The target is a bacterial BrnT family toxin.

Target sequence: MHLEYDPAKRAANLRKHGIDLEDARPVLFDPCAVVRENQDAEREQRFIAVGLDALGRVLTVIYTYRPPDVIRLISARPATSSEKQAYEA

Starting antibody Fv: VH: EVQLVQSGAEVKKPGSSVKVSCKASGGSFFLYLVSWVRQAPGQGLEWMGGIIQALDTTNYAQKFQGRVTITADESTSTAYMELSSLRSEDTAVYYCARMDVFTENGVVSWGQGTLVTVSS VL: NFMLTQPHSVSESPGKTVTISCTRSSGGSGRLIVYWYQQRPGSAPTTVIYRNTNRPSGVPDRFSGSIDSSSNSASLTISGLKTEDEADYYCQSYDRSTKAEVFGGGTKLTVL

This is the structural model for those sequences.
Amino acid sequence: MHLEYDPAKRAANLRKHGIDLEDARPVLFDPCAVVRENQDAEREQRFIAVGLDALGRVLTVIYTYRPPDVIRLISARPATSSEKQAYEA
Amino acid sequence: EVQLVQSGAEVKKPGSSVKVSCKASGGSFFLYLVSWVRQAPGQGLEWMGGIIQALDTTNYAQKFQGRVTITADESTSTAYMELSSLRSEDTAVYYCARMDVFTENGVVSWGQGTLVTVSS
Amino acid sequence: NFMLTQPHSVSESPGKTVTISCTRSSGGSGRLIVYWYQQRPGSAPTTVIYRNTNRPSGVPDRFSGSIDSSSNSASLTISGLKTEDEADYYCQSYDRSTKAEVFGGGTKLTVL
Repeated sequence: MHLEYDPAKRAANLRKHGIDLEDARPVLFDPCAVVRENQDAEREQRFIAVGLDALGRVLTVIYTYRPPDVIRLISARPATSSEKQAYEA
Repeated sequence: EVQLVQSGAEVKKPGSSVKVSCKASGGSFFLYLVSWVRQAPGQGLEWMGGIIQALDTTNYAQKFQGRVTITADESTSTAYMELSSLRSEDTAVYYCARMDVFTENGVVSWGQGTLVTVSS
Repeated sequence: NFMLTQPHSVSESPGKTVTISCTRSSGGSGRLIVYWYQQRPGSAPTTVIYRNTNRPSGVPDRFSGSIDSSSNSASLTISGLKTEDEADYYCQSYDRSTKAEVFGGGTKLTVL
């Protein structure tokens, strides 16, 4: 059990952004993604990735990583124009 | 840092198949991009294919399409590459590599290599 | 669908600086992301640079990577050359359209 999300957040993300968190999973494995770590006081590292999903959309995905093997998706939205430009530059 | 330990050297006849294993010690393959790369004697590195087990996806170099199968077993932290219909030009050292694609630390770890010799 | 071109060989004296280029052909698009590997004779490759400019723990800071977007190229620079740096060096990138990894042909570094 390695990729998780809160079902309530999944539903809320779909309503708010039109993006199903399940469909955002490929972004985490895009070797061309723009990835940065946000500082976090807890054990879990928090990341923001801009990359492609399986449908060809450029998304911005927020997730946490709890080493060695757990990733929790928090939210996913369409990338902004500047984020998309940084990914595609 | 994960250590990737590959199966031992093999000698094969033309027309046969070989299956090379790559075990992650101190880590896993499920959340990672795992690649297979070979190197013929005196030659450069040649990508064969890769797997992302968490997405149930594999990609193969067109040169090897139809002859290569890449799999992984999460429970044993072991990846496999099987190459069929072997020819003498398949003689090479076969490497596995594991890449973290979901953090800013994108370090690639390499296995020690497995020599496969194809001779009649 | 693209190729990565490296010089076949480079040489330089101990203590000096060498730069190895890696140029992506016109068939490639999107942000250029390059990894650099060192392979000493008889050994497996090891990573010296990841994601253009980053050094793994344990790699000396005399190894550095750079990108020149205008020339569609990456460079590996090794300053303060040591005889132990004598090795083959490979660049590697990703082709988004085919989801394939692409390796350069390799550069043999000789330290005279």

None of these binders was made or assayed; all structures and binding effects are predictions.

## Design 1: H:Y32K

Predicted affinity for the target improves after H:Y32K, and this design becomes the parent for further mutations. (H: and L: mark the binder's heavy and light chains, target residues have no prefix, and each chain is numbered sequentially.) In CDR-H1, the tyrosine only grazes Y65 and P68. The lysine does the same and also brushes F29, contacts too faint to explain the gain.

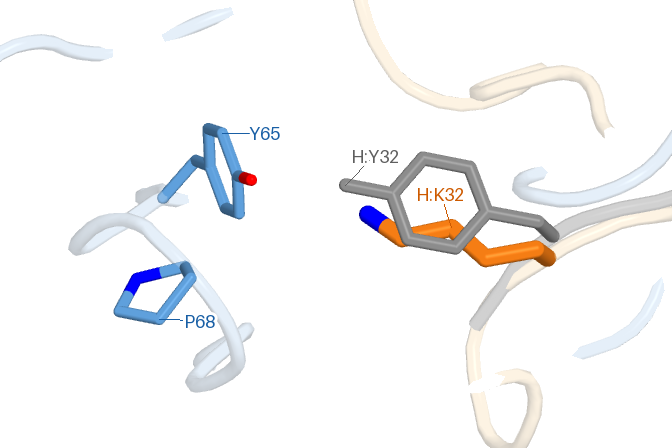
H:Y32K beside Y65 and P68, with the old side chain in gray, the new one in orange and target residues in blue. Here and below, any dashes link polar atoms that lie close in one sampled model; only those that persist from model to model count as bonds in the text.

## Design 2: H:S28V/H:L55S

With H:S28V/H:L55S, modelled association deteriorates sharply. H:S28 in CDR-H1 has no stable contact, whereas H:L55 in CDR-H2 rests against R25, P26 and F29. The mutant cannot be placed reliably on the target. Losing leucine's nonpolar bulk is the likelier cause, though neither mutation is tried alone.

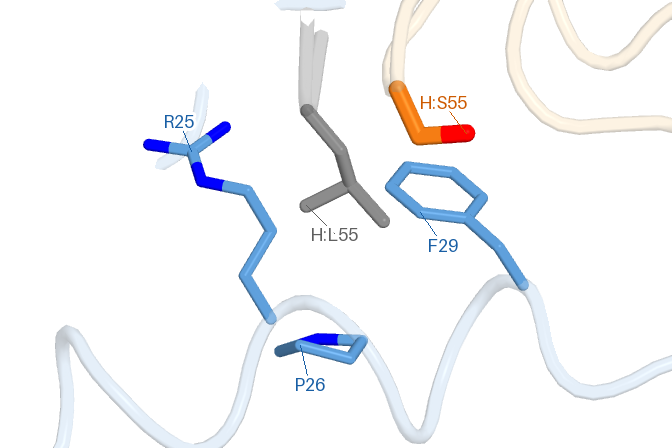
H:L55S with target residues R25, P26 and F29.

## Design 3: L:R31Y

The binder bearing L:R31Y is predicted to underperform the parent. At this CDR-L1 position, both residues touch A89 and form a backbone hydrogen bond with E88. Tyrosine adds packing against E88 but gives up arginine's hydrogen bond to the C32 backbone, which appears to matter more.

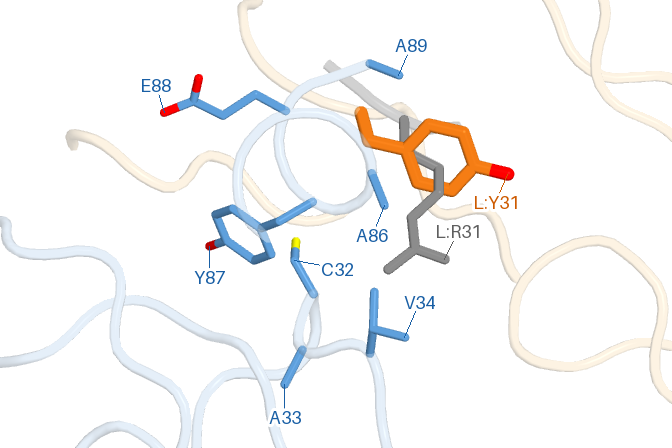
L:R31Y with target residues C32, E88 and A89.

## Design 4: H:E104P

Computed affinity rises after H:E104P, which is carried forward. The CDR-H3 glutamate hydrogen-bonds to the backbone of E37, but also puts its negative charge near that acidic side chain. Proline keeps the packing on V35 and R36 and adds F47, while H:L31 gains contact with L3 and F29. Less repulsion and more nonpolar contact plausibly outweigh the lost bond.

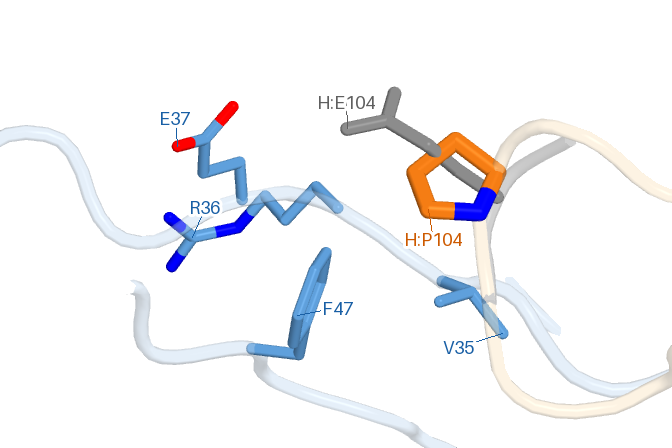
H:E104P with target residues V35, R36, E37 and F47.

## Design 5: H:L31Y/L:R96Y

With H:L31Y/L:R96Y, predicted association weakens greatly. In the parent, H:L31 of CDR-H1 nestles among L3, F29, D69 and I71, and L:R96 of CDR-L3 lies against C32 and Y87, hydrogen-bonding to the latter. No credible binding geometry emerges for the mutant. A rigid aromatic ring may fit poorly at either site, but the two effects cannot be separated.

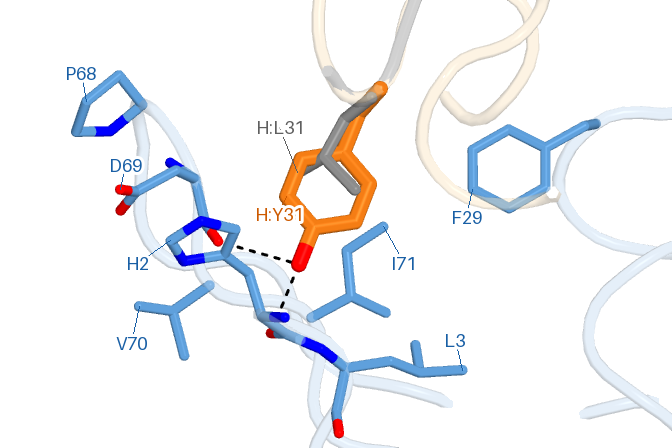
H:L31Y with target residues L3, F29, D69 and I71.

## Design 6: H:V101L

The binder bearing H:V101L outperforms the parent in the prediction and replaces it. Valine at this CDR-H3 position contacts F29, and leucine reaches both F29 and P31. The longer side chain probably covers this hydrophobic patch more fully.

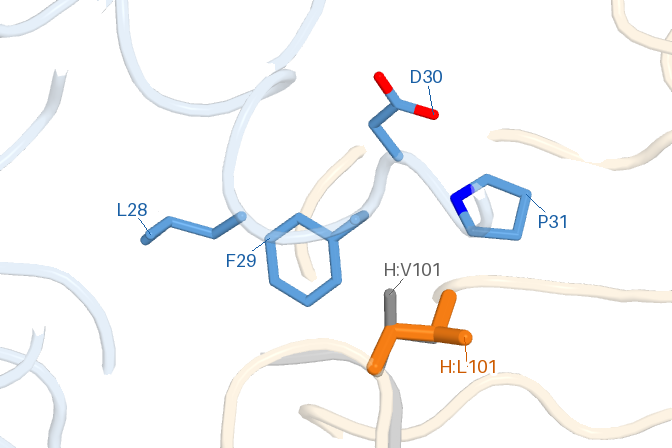
H:V101L with target residues F29 and P31.

## Design 7: H:L55Y

Expected affinity falls after H:L55Y. Tyrosine retains leucine's contacts with P26 and F29 but loses R25. Packing also lapses between H:L31 and L3, H:E74 and H2, and H:F102 and F29, suggesting that the larger ring shifts how the heavy chain sits.

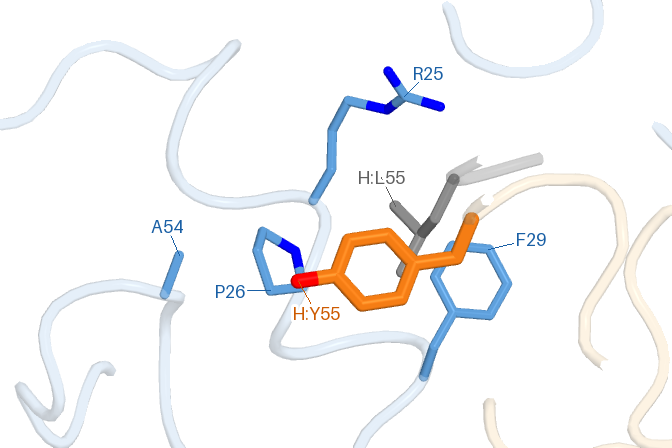
H:L55Y with target residues R25, P26 and F29.

## Design 8: L:I33G

With L:I33G, computed association worsens. The CDR-L1 isoleucine leans on C32, and glycine has no side chain to do so. L:R31 also loses its hydrogen bonds to the C32 and A33 backbone, so the isoleucine may help position the loop as well.

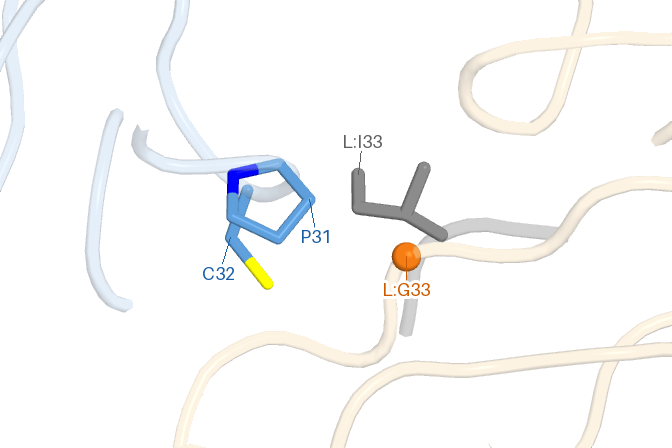
L:I33G with target residues P31 and C32.

## Design 9: H:L55E/L:R31F

The binder bearing H:L55E/L:R31F is predicted to fall far behind the parent. The glutamate forms a salt bridge with R25 but leaves P26. The phenylalanine lies along A86 to A89 but cannot replace arginine's bonds to the C32 and A33 backbone. Heavy-chain packing on H2, L3 and F47 is lost too. The new contacts apparently fail to compensate, and each mutation's share of the damage is unknown.

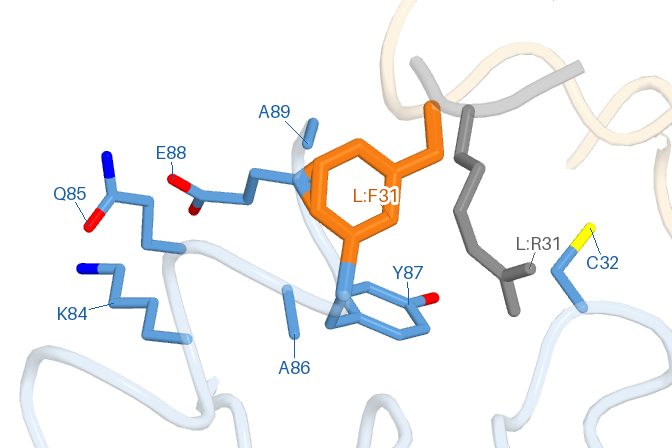
L:R31F with target residues C32 and A86 to A89.

## Design 10: H:A54I

Modelled affinity drops after H:A54I. The CDR-H2 alanine touches only F29, while isoleucine also reaches H2 and L3. However, H:L31 loses its own contact with L3, and H:K32 loses a hydrogen bond to Y65 that it makes in the parent. The extra bulk may crowd the neighboring CDR-H1.

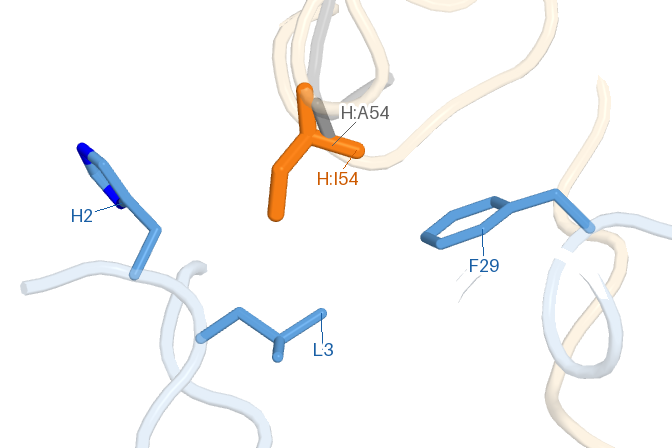
H:A54I with target residues H2, L3 and F29.

## Design 11: H:F102L/H:P104T

With H:F102L/H:P104T, predicted association declines. H:F102 in CDR-H3 sits among L28, F29, Y63, Y65 and I71. Leucine preserves its backbone hydrogen bond to Y63 but no longer packs against either tyrosine. Threonine keeps V35 and R36 but drops proline's contact with F47, and H:L31 parts from L3. Thinner packing against aromatic residues at either mutated site could explain the result.

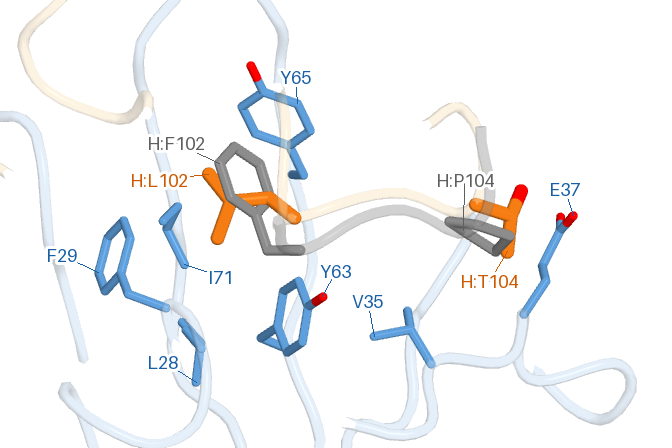
H:F102L/H:P104T with target residues F29, V35, Y63, Y65 and I71.

## Design 12: H:L31Q

The binder bearing H:L31Q is computed to do far worse than the parent. Leucine packs against L3, D69, V70 and I71, whereas glutamine contacts only H2, bonding to its backbone. H:K32 loses its bond to Y65 and H:A54 its contact with F29. New bonds from L:R51 to the P31 and A33 backbone do not rescue the design, so this site seems to need a hydrophobic side chain.

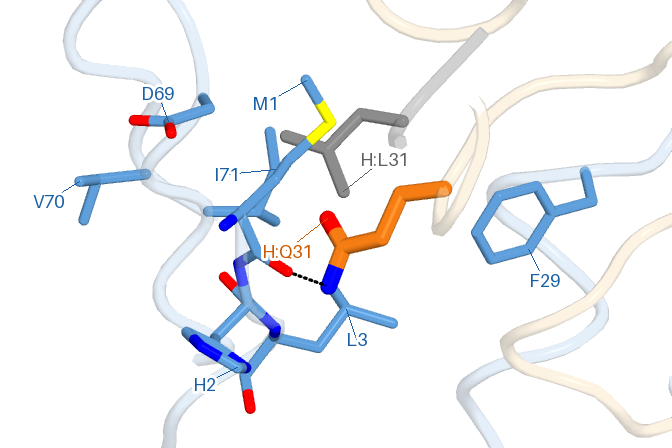
H:L31Q with target residues H2, L3, D69, V70 and I71.

## Design 13: H:T58V/H:F102P

Predicted affinity is reduced after H:T58V/H:F102P. Neither H:T58 nor its replacement in CDR-H2 makes lasting contact. Proline still has a backbone hydrogen bond to Y63, but of phenylalanine's packing partners it keeps only I71. Elsewhere, contacts with Y65, F47 and R36 are lost as others form with P31 and A33. Removal of the aromatic ring is the probable cause, although it is not isolated.

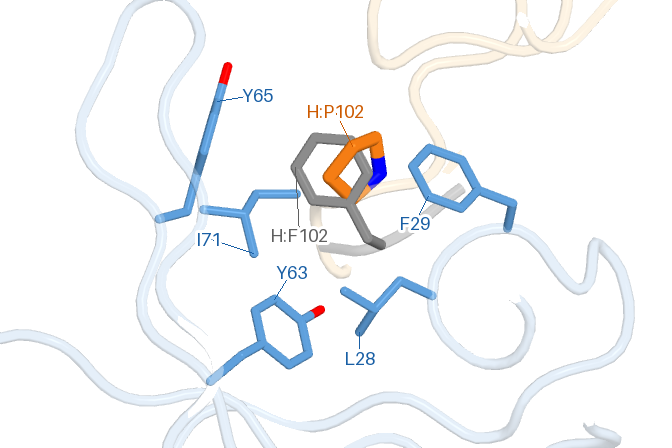
H:F102P with target residues L28, F29, Y63, Y65 and I71.

## Design 14: L:R31L

With L:R31L, association is expected to weaken. Arginine's bonds to the C32 and A33 backbone and its packing on A89 give way to a main-chain bond with Y87, while L:R51 picks up the A33 backbone. As with tyrosine and phenylalanine here, the C32 bond disappears, which argues for a long hydrogen-bond donor.

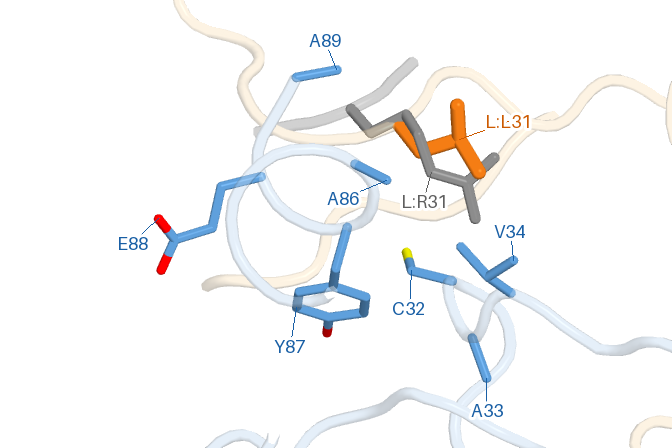
L:R31L with target residues C32, A33, Y87 and A89.

## Design 15: H:M99Q/L:E101Y

The binder bearing H:M99Q/L:E101Y is predicted to outperform the parent, and both mutations are kept. Neither methionine nor glutamine at the CDR-H3 position engages the target consistently. In CDR-L3, tyrosine packs against P31, where glutamate has no stable contact. The gain comes despite L:R31 losing its A33 bond, L:R96 losing its packing on Y87, and H:E74 approaching the like-charged D69. Aromatic rings pack well on proline, which offers an explanation, but H:M99Q may contribute indirectly.

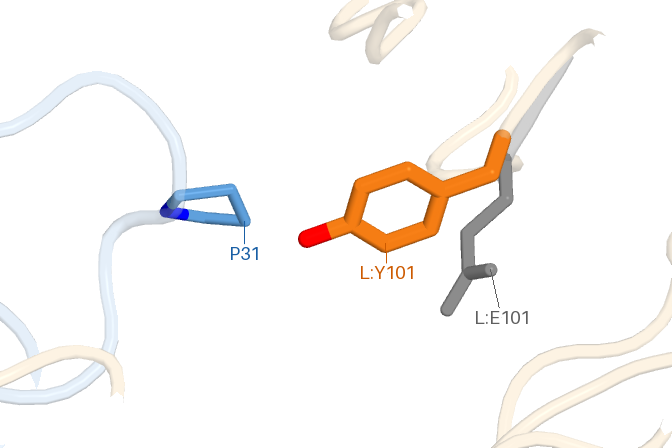
L:E101Y with target residue P31.

## The resulting design

Design 15 is the best overall, with much better predicted binding than the start and a confidently modelled interface. It carries H:Y32K/H:M99Q/H:V101L/H:E104P/L:E101Y.

Final sequence: VH: EVQLVQSGAEVKKPGSSVKVSCKASGGSFFLKLVSWVRQAPGQGLEWMGGIIQALDTTNYAQKFQGRVTITADESTSTAYMELSSLRSEDTAVYYCARQDLFTPNGVVSWGQGTLVTVSS VL: NFMLTQPHSVSESPGKTVTISCTRSSGGSGRLIVYWYQQRPGSAPTTVIYRNTNRPSGVPDRFSGSIDSSSNSASLTISGLKTEDEADYYCQSYDRSTKAYVFGGGTKLTVL

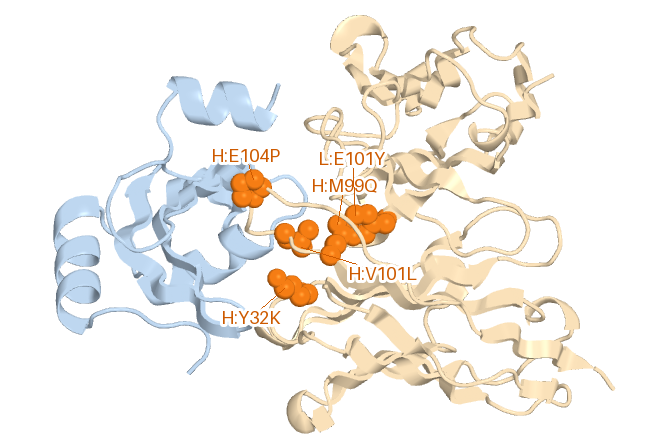
The final complex, with the target in pale blue, the binder in pale orange and side chains that differ from the start as orange spheres.

## What the target wants

The predictions favor closely fitted hydrophobic coverage around F29, P31 and I71. That means leucine at H:31, H:55 and H:101, a small residue at H:54 and, judging from paired mutations, aromatic rings at H:102 and L:101. Proline at H:104 suits the strand surface formed by V35, R36 and F47.

They also favor arginine at L:31 to bond with the C32 backbone, with isoleucine at L:33 packing beside it, and lysine at H:32, which bonds to Y65 in the final model. L:R96 forms a salt bridge with D30 there, though it is never varied alone.

The models argue against a polar residue at H:31, extra bulk at H:54 or H:55, a negative charge next to E37, and trimming the side chain at L:33 or, probably, H:102. A new contact is often a poor trade when it displaces established ones.